The binder, a nanobody, covers a largely helical surface of coenzyme PQQ synthesis protein D (PqqD) from Actinomycetota, where a patch of leucines and a phenylalanine is bordered by charged side chains and a short loop. All structures and binding effects described here are inferred by computation rather than observed.

Target sequence: MAKASAVIKQSPEVISRAGPFGVVILAPRDIEPRLLEGSARLVWDLLSDWSTTENIAESLAELFGADHEVVARDVEMVINELIATEAIVVS

Starting nanobody: QWQLVESGGGLVQAGGSLRLSCTASGFTGIIHLAGWYRQTAGNEREWVAFITSDDYTEYADSVKGRFTISRDNAKNTVYLQMNSLKPEDTAVYYCAALLSGGGLPSWGQGTPVTVSS

The predicted pose of the binder on its target:
């Protein structure tokens, strides 16, 4: 799993298309597209530029007035899945 | 230096409409996520709506069907169209945005809206 302080960004090799249900992405190692919806869509959008798990969690928790610990856990889960499919890069 | 500037607030009769604007003055990047929030005295800030960079929108249940969030990227501006206003919508309205470069959200100073019965 990536450290919370690791700097991460959407992989430039991912093909993506936004729609009303979410963002469909195809990572370079995947044979089928994946749908990102709900919080995963928000996390993905925030990774269009370099960021950290901590920054994303703080940003979303502040914007929605939500418990930082709960948001951080959810964000970590999404990011770990994106790393596992090579959908994001680590600097 | 850049800042978020809200405008469009004011006094309106119940059933009326207002359009709020939030402009990222001096900013040349991309607004990744923007939202509108409102607050009455003595209470916590309440989320109203958000819009993503690809125009996905969500609304609080209390405003669905009455409020519409939109954006104009050429002007770096986010709008909140408020229709069928109720006295309960009276609040100071704030915009917030996550801009390119990441980090904590930037907040505007707020624009007061008063809906009289």
């Amino acid at each position: 799993m990536a450290k919370a302080s690791a700097v991460i960004k959407q992989s430039p090799e991912v093909i993506s298309r936004a729609g009303p249900f979410g963002v469909v992405i195809l990572a370079p190692r995947d044979i089928e597209p994946r749908l990102l919806e709900g919080s995963a869509r928000l996390v993905w959008d925030l990774l269009s530029d370099w960021s950290t798990t901590e920054n994303i969690a703080e940003s979303l928790a502040e914007l929605f007035g939500a418990d930082h610990e709960v948001v951080a856990r959810d964000v970590e889960m999404v990011i770990n899945e994106l790393i596992a499919t090579e959908a994001i890069v680590v600097s | 230096q850049w800042q978020l500037v809200e405008s469009g607030g004011g006094l309106v009769q119940a059933g009326g409409s207002l359009r709020l604007s939030c402009t990222a003055s001096g900013f040349t990047g991309i607004i990744h996520l923007a939202g509108w929030y409102r607050q009455t005295a003595g209470n916590e800030r309440e989320w109203v709506a958000f819009i993503t960079s690809d125009d996905y929108t969500e609304y609080a249940d209390s405003v669905k069907g009455r409020f519409t969030i939109s954006r104009d990227n050429a002007k770096n501006t986010v709008y909140l169209q408020m229709n069928s206003l109720k006295p309960e919508d009276t609040a100071v309205y704030y915009c917030a945005a996550l801009l390119s470069g990441g980090g904590l959200p930037s907040w505007g100073q707020g624009t007061p809206v008063t809906v009289s019965s």

Residues are numbered sequentially along each chain, not by an antibody scheme. Initially, binder Leu33, Tyr37, Trp47, Phe50, Leu98 and Pro105 cover the patch formed by target Leu42, Leu46, Leu63 and Phe64, while CDR2 meets target Arg41 and Asp45. Each mutant is made from, and compared with, the best design so far, termed the template.

With S53H in CDR2, affinity for the target will probably stay put. Histidine keeps the hydrogen bond that serine makes to target Asp45. Elsewhere, binder Gly101 gains hydrogen bonds while binder His32 and Trp107 lose theirs, changes that may offset one another. The template keeps Ser53.

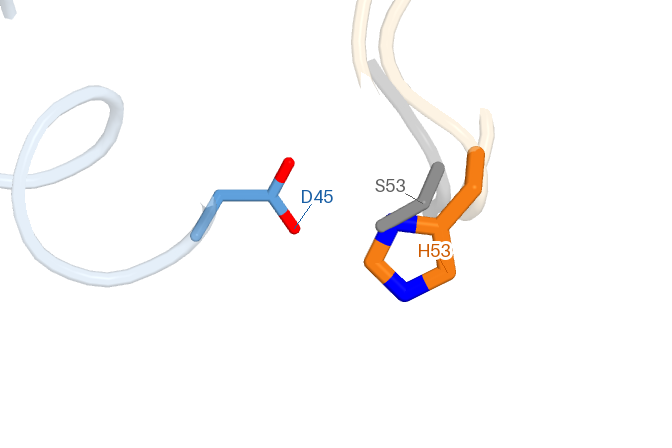
S53H beside target Asp45, with the old side chain in gray, the new one in orange and the target in blue. Each close-up shows one of several predicted models, with close polar atoms joined by dashes; a bond that most other predictions lack is treated as absent in the text.

Binding under Y56L, also in CDR2, is predicted to be impaired. Tyrosine rests against target Arg41, whereas the leucine mutant cannot be placed reliably. A flat aromatic ring may suit the arginine better than a branched aliphatic group does, and Tyr56 stays.

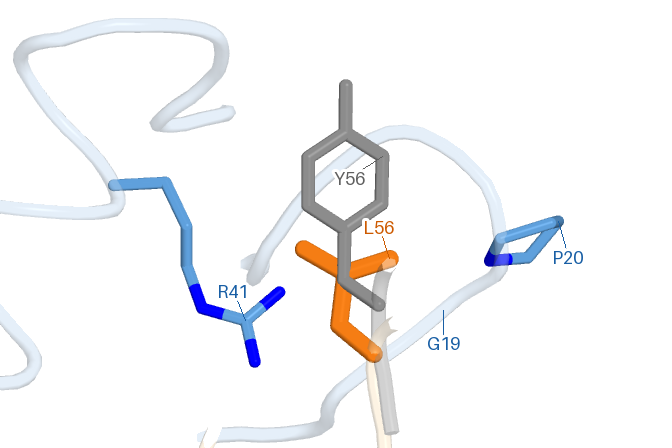
Y56L with target Gly19, Pro20 and Arg41.

Modeling suggests that Y56E loosens binding relative to the template. Glutamate could in principle pair with target Arg41, but no dependable bound arrangement emerges. An opposite charge appears to be a poor replacement for the ring's packing, and the substitution is dropped.

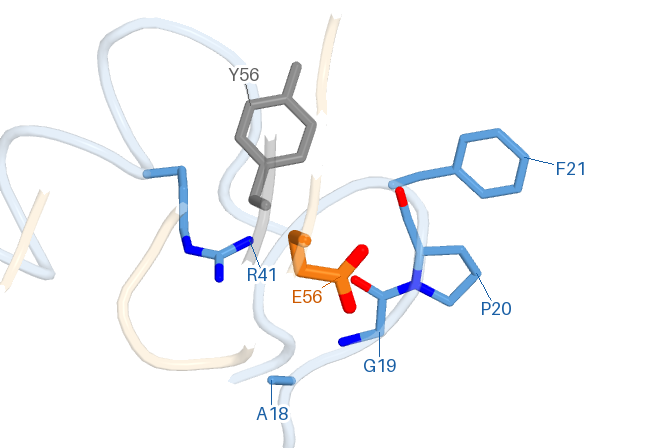
Y56E with target Arg41 and the stretch from Ala18 to Phe21.

If L104F is made in CDR3, the template is expected to remain the better binder. Leucine only grazes target Glu58, Ser59 and Glu62, and the placement of the phenylalanine mutant is uncertain. This polar edge may accommodate a large hydrophobic ring poorly. The template is unchanged.

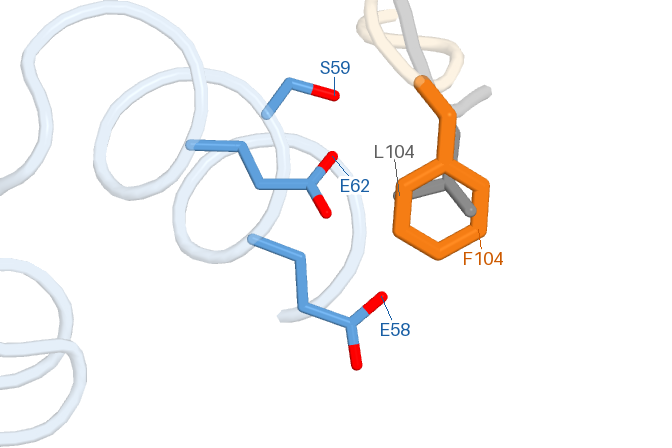
L104F with target Glu58, Ser59 and Glu62.

With S100G in CDR3, predicted affinity stays about the same. Serine has only marginal contact with target Asp49, and glycine merely skims the same region, so the side chain seems to matter little. Binder Gly101 gains backbone hydrogen bonds, while binder Trp107 loses its bond to target Glu62. Ser100 is retained.

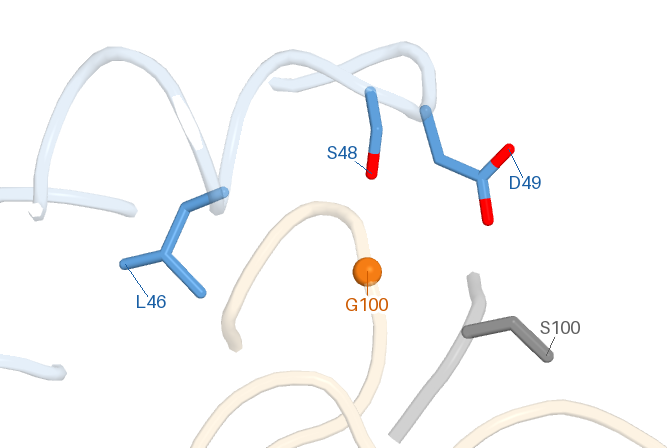
S100G with target Leu46, Ser48 and Asp49.

Binding under L104G is predicted to improve, and this mutant becomes the template. Glycine only brushes target Asn55 and Ser59, and binder Gly103 loses its backbone hydrogen bond to that serine, so the contacts do not explain the gain. Taken with the phenylalanine result, it suggests that less bulk or more backbone freedom suits this part of CDR3.

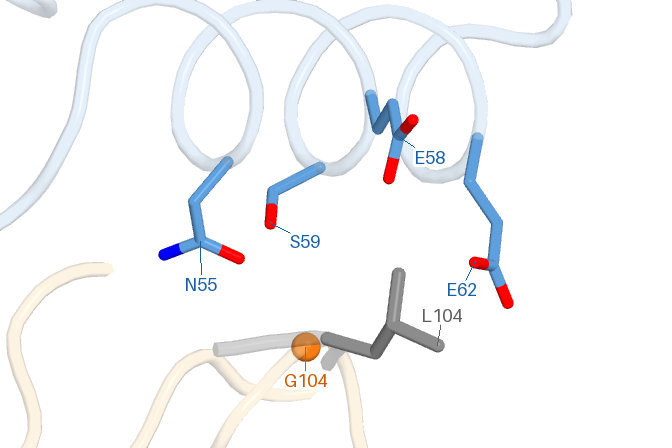
L104G with target Asn55, Glu58, Ser59 and Glu62.

The model indicates that P105L in CDR3 greatly loosens binding. Proline lies against target Ser59, Glu62 and Leu63, while the leucine mutant has no reliable docked position. The compact ring probably both fits this helix surface and restrains the binder loop. Pro105 stays.

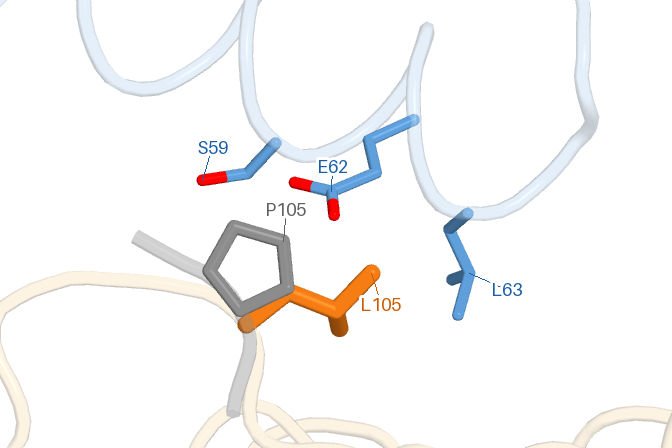
P105L with target Ser59, Glu62 and Leu63.

If L33T is introduced in CDR1, the template is predicted to be the stronger binder and is kept. Leucine contacts target Leu63 in the hydrophobic patch. The mutant's contacts are uncertain, but a shorter, more polar threonine would plausibly cover that patch less well.

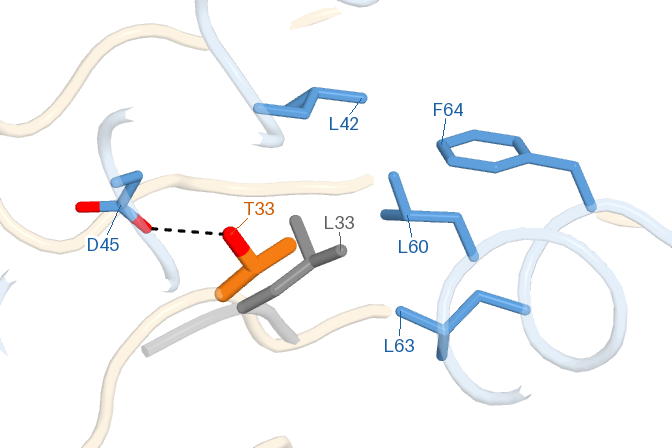
L33T with target Leu42, Asp45, Leu60, Leu63 and Phe64.

In the case of S53N, affinity is expected to hold steady. Serine's hydrogen bond to target Asp45 gives way to a glancing contact, which suggests that this bond contributes little, as is common where water can compete. The substitution is not carried forward.

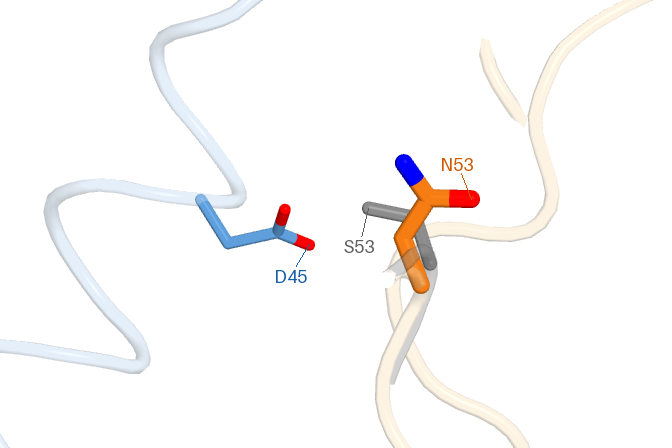
S53N with target Asp45.

Predicted binding is improved under D54G in CDR2, which joins the template. Aspartate touches target Ala18 and forms a salt bridge with target Arg41, but also sits near the like charge of target Asp45. Glycine instead hydrogen-bonds to the arginine through its backbone. Binder Thr52 takes over from Ser53 in bonding to the target Asp45 side chain, and binder Leu33 reaches target Leu42. Relief of charge repulsion probably outweighs the lost salt bridge.

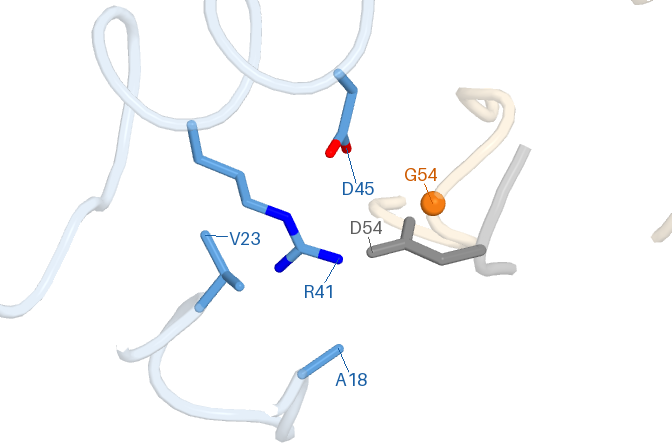
D54G with target Ala18, Val23, Arg41 and Asp45.

The modeled complex suggests that Y56G weakens binding. In this template, tyrosine spans target Gly38, Arg41 and Leu42. Glycine scarcely reaches target Pro20 and Arg41, and binder Gly54 loses its hydrogen bond to the arginine. The ring, which is retained, may therefore support neighboring contacts as well as making its own.

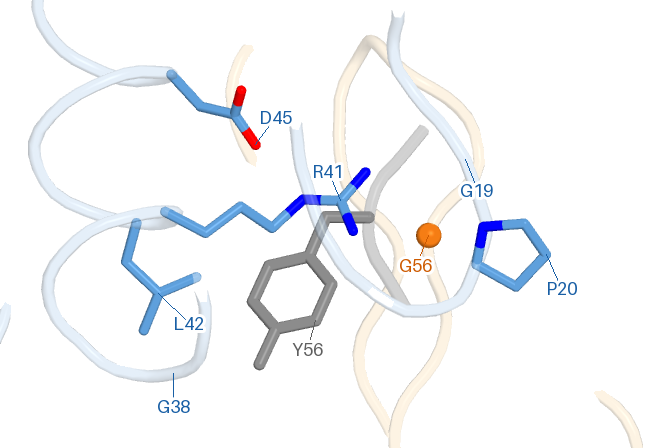
Y56G with target residues including Pro20, Gly38, Arg41 and Leu42.

If P105A goes ahead, the template is expected to bind better than the mutant. Alanine keeps proline's contact with target Leu63 but not those with Ser59 and Glu62, and binder Leu33 also slips off target Leu63. Since both a larger and a smaller residue fare worse, proline's particular shape seems to matter, and it stays.

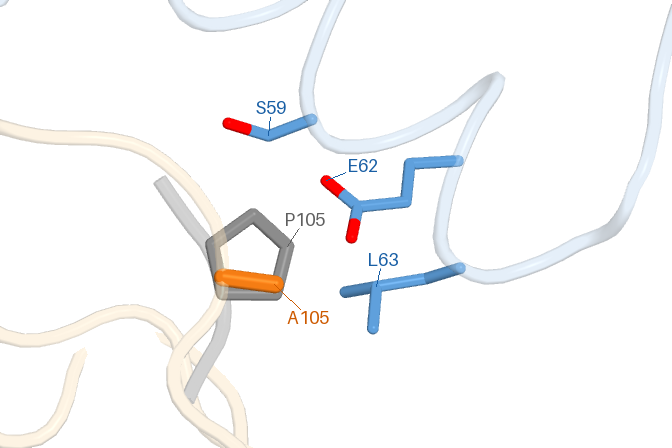
P105A with target Ser59, Glu62 and Leu63.

With G103R in CDR3, computed affinity is essentially unchanged. Glycine lightly touches target Asn55, whereas arginine forms salt bridges with target Glu54 and Glu58. Such peripheral charge pairs may only just repay the cost of desolvating and ordering a long side chain. The template keeps Gly103.

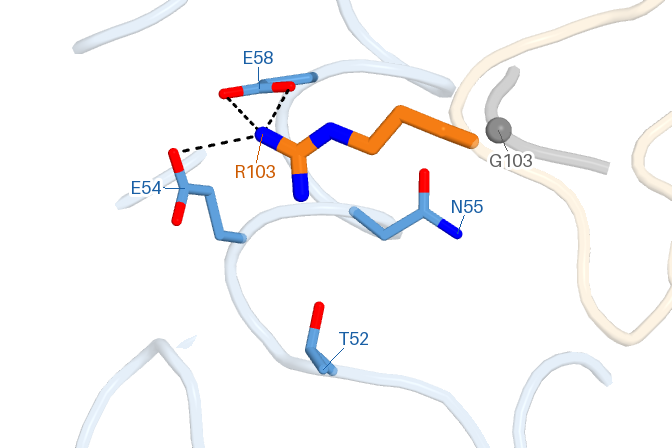
G103R with target Thr52, Glu54, Asn55 and Glu58.

Binding under G54S is predicted to be preserved, and Gly54 remains. Serine keeps the backbone hydrogen bond to target Arg41 and adds side-chain bonds to target Arg41 and Asp45, while binder Ser53 loses its bond to the backbone of that aspartate. This tolerance suggests that D54G helps by removing a negative charge rather than through any property unique to glycine.

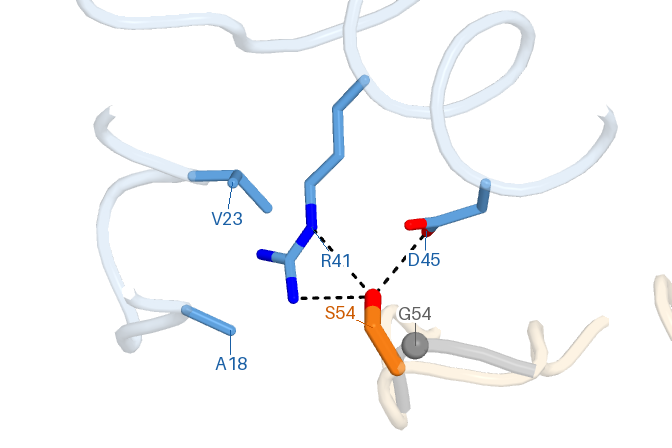
G54S with target Ala18, Val23, Arg41 and Asp45.

The modeled complex points to looser binding with S53P. In the current template, serine hydrogen-bonds to target Ser48 and the backbone of target Asp45. Proline simply leans on the aspartate, and binder Tyr56 loses contact with target Gly38 and Leu42. As histidine and asparagine are tolerated in earlier templates, the likely problem is proline's rigid backbone or its inability to donate a hydrogen bond. Ser53 is kept.

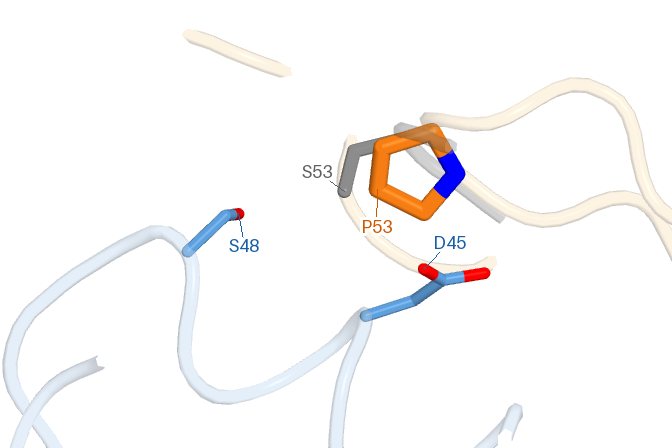
S53P with target Asp45 and Ser48.

If H32K is made in CDR1, the template is predicted to be outperformed, so the mutant replaces it. Histidine at this stage rests on target Asp49. Lysine lies against target Leu46 and hydrogen-bonds to its backbone and to target Ser51, while binder Gly103 gains a backbone bond to target Asn55. A flexible chain tipped with a positive hydrogen-bond donor seems well suited to the junction of this helix and the adjoining loop.

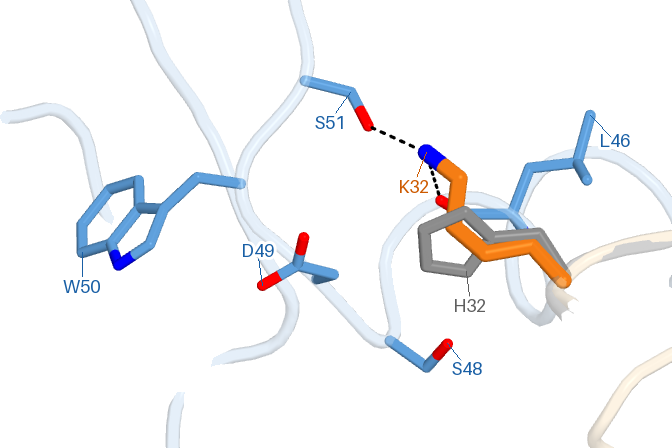
H32K with target Leu46, Ser48, Asp49, Trp50 and Ser51.

With T52F in CDR2, affinity is expected to fall sharply. Threonine both contacts and hydrogen-bonds to target Asp45, whereas phenylalanine lies on target Leu42. Despite new contacts elsewhere, binder Leu33 and Trp47 lose their packing against target Leu63 and Phe64, respectively. The bulky ring probably disturbs the fit over the hydrophobic patch, and Thr52 stays in the template.

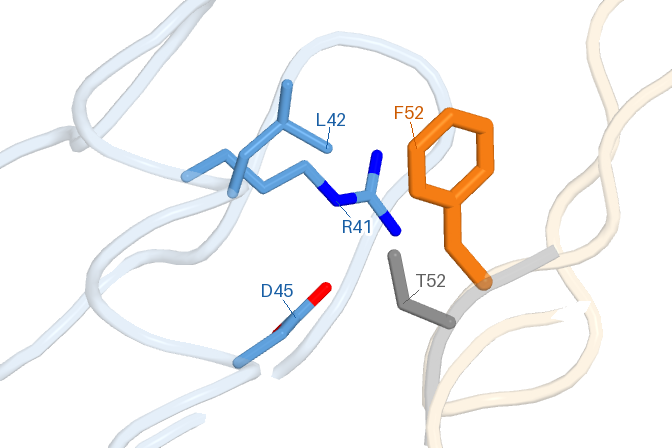
T52F with target Arg41, Leu42 and Asp45.

Binding under Y56R is predicted to be severely impaired. Arginine keeps tyrosine's contact with target Arg41 but not those with Gly38 and Leu42, and binder Leu33 and Leu98 part from target Leu42 and Leu46, respectively. Placing like charges together may compound the loss of the aromatic ring. The template retains Tyr56.

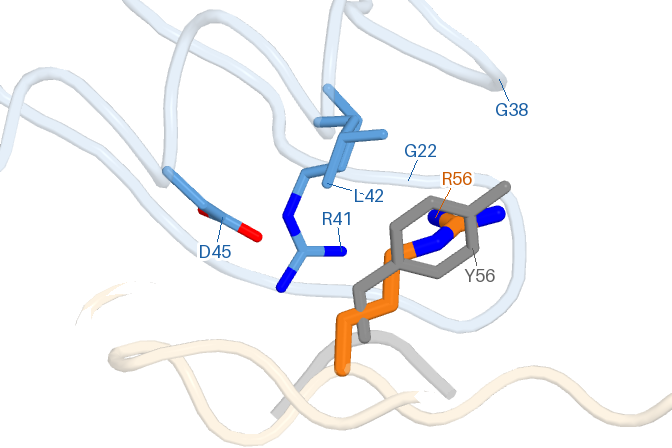
Y56R with target Gly22, Gly38, Arg41, Leu42 and Asp45.

The modeled complex suggests that L33F tightens binding, and the substitution is adopted. Leucine contacts target Leu42, Leu46 and Leu63, and phenylalanine exchanges the Leu46 contact for one with target Phe64. The larger aromatic side chain probably fills the patch better, consistent with the opposite result for threonine. The gain comes even though binder Lys32 loses its hydrogen bond to target Ser51.

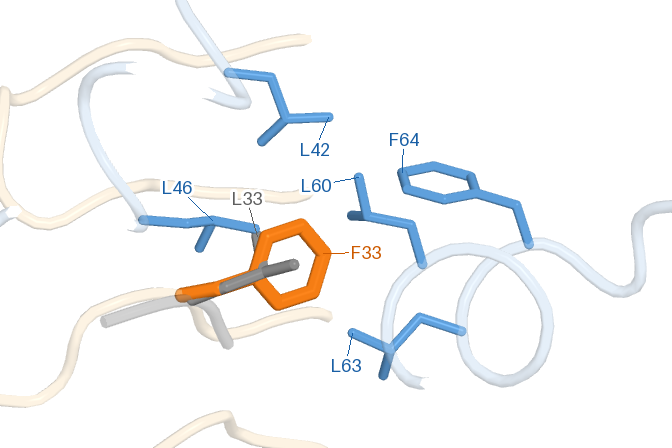
L33F with target Leu42, Leu46, Leu60, Leu63 and Phe64.

The best design of the series is H32K+L33F+D54G+L104G. It is predicted to bind far better than the starting nanobody, and its interface is modeled with confidence.

Final sequence: QWQLVESGGGLVQAGGSLRLSCTASGFTGIIKFAGWYRQTAGNEREWVAFITSGDYTEYADSVKGRFTISRDNAKNTVYLQMNSLKPEDTAVYYCAALLSGGGGPSWGQGTPVTVSS

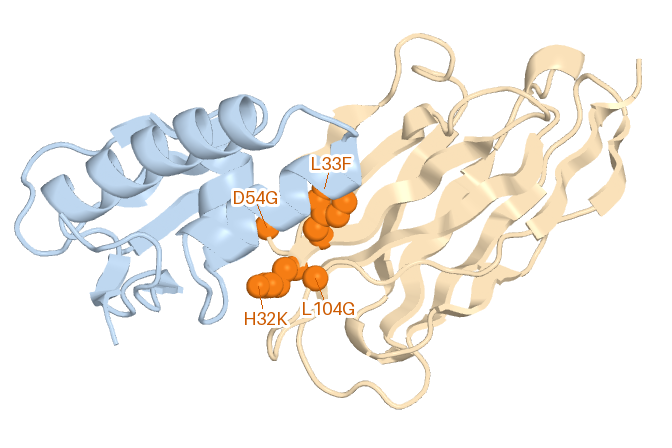
The whole final complex, with the target in pale blue, the binder in pale orange and the side chains that differ from the start as orange spheres.

The predictions favor a binder that covers target Leu42, Leu46, Leu63 and Phe64 with hydrophobic, often aromatic, side chains, here binder Phe33, Tyr37, Trp47, Phe50 and Leu98. Around this core they favor tyrosine at binder position 56 against target Arg41, a small hydrogen-bonding threonine at 52 against target Asp45, and lysine at 32 alongside target Leu46. Proline is preferred at 105 against target Ser59, Glu62 and Leu63, with binder Trp107 hydrogen-bonding to the glutamate. Binder position 54 does best small and uncharged, and 104 as glycine.

On the binder, the predictions argue against negative charge at 54, large hydrophobic groups at 52 or 104, a small polar residue at 33, proline at 53, and replacement of Pro105 or Tyr56, especially by leucine and arginine, respectively. Extra salt bridges from position 103 or hydrogen bonds from position 54 bring no predicted benefit, so a close fit over the hydrophobic patch and freedom from charge repulsion appear to matter more than added polar contacts.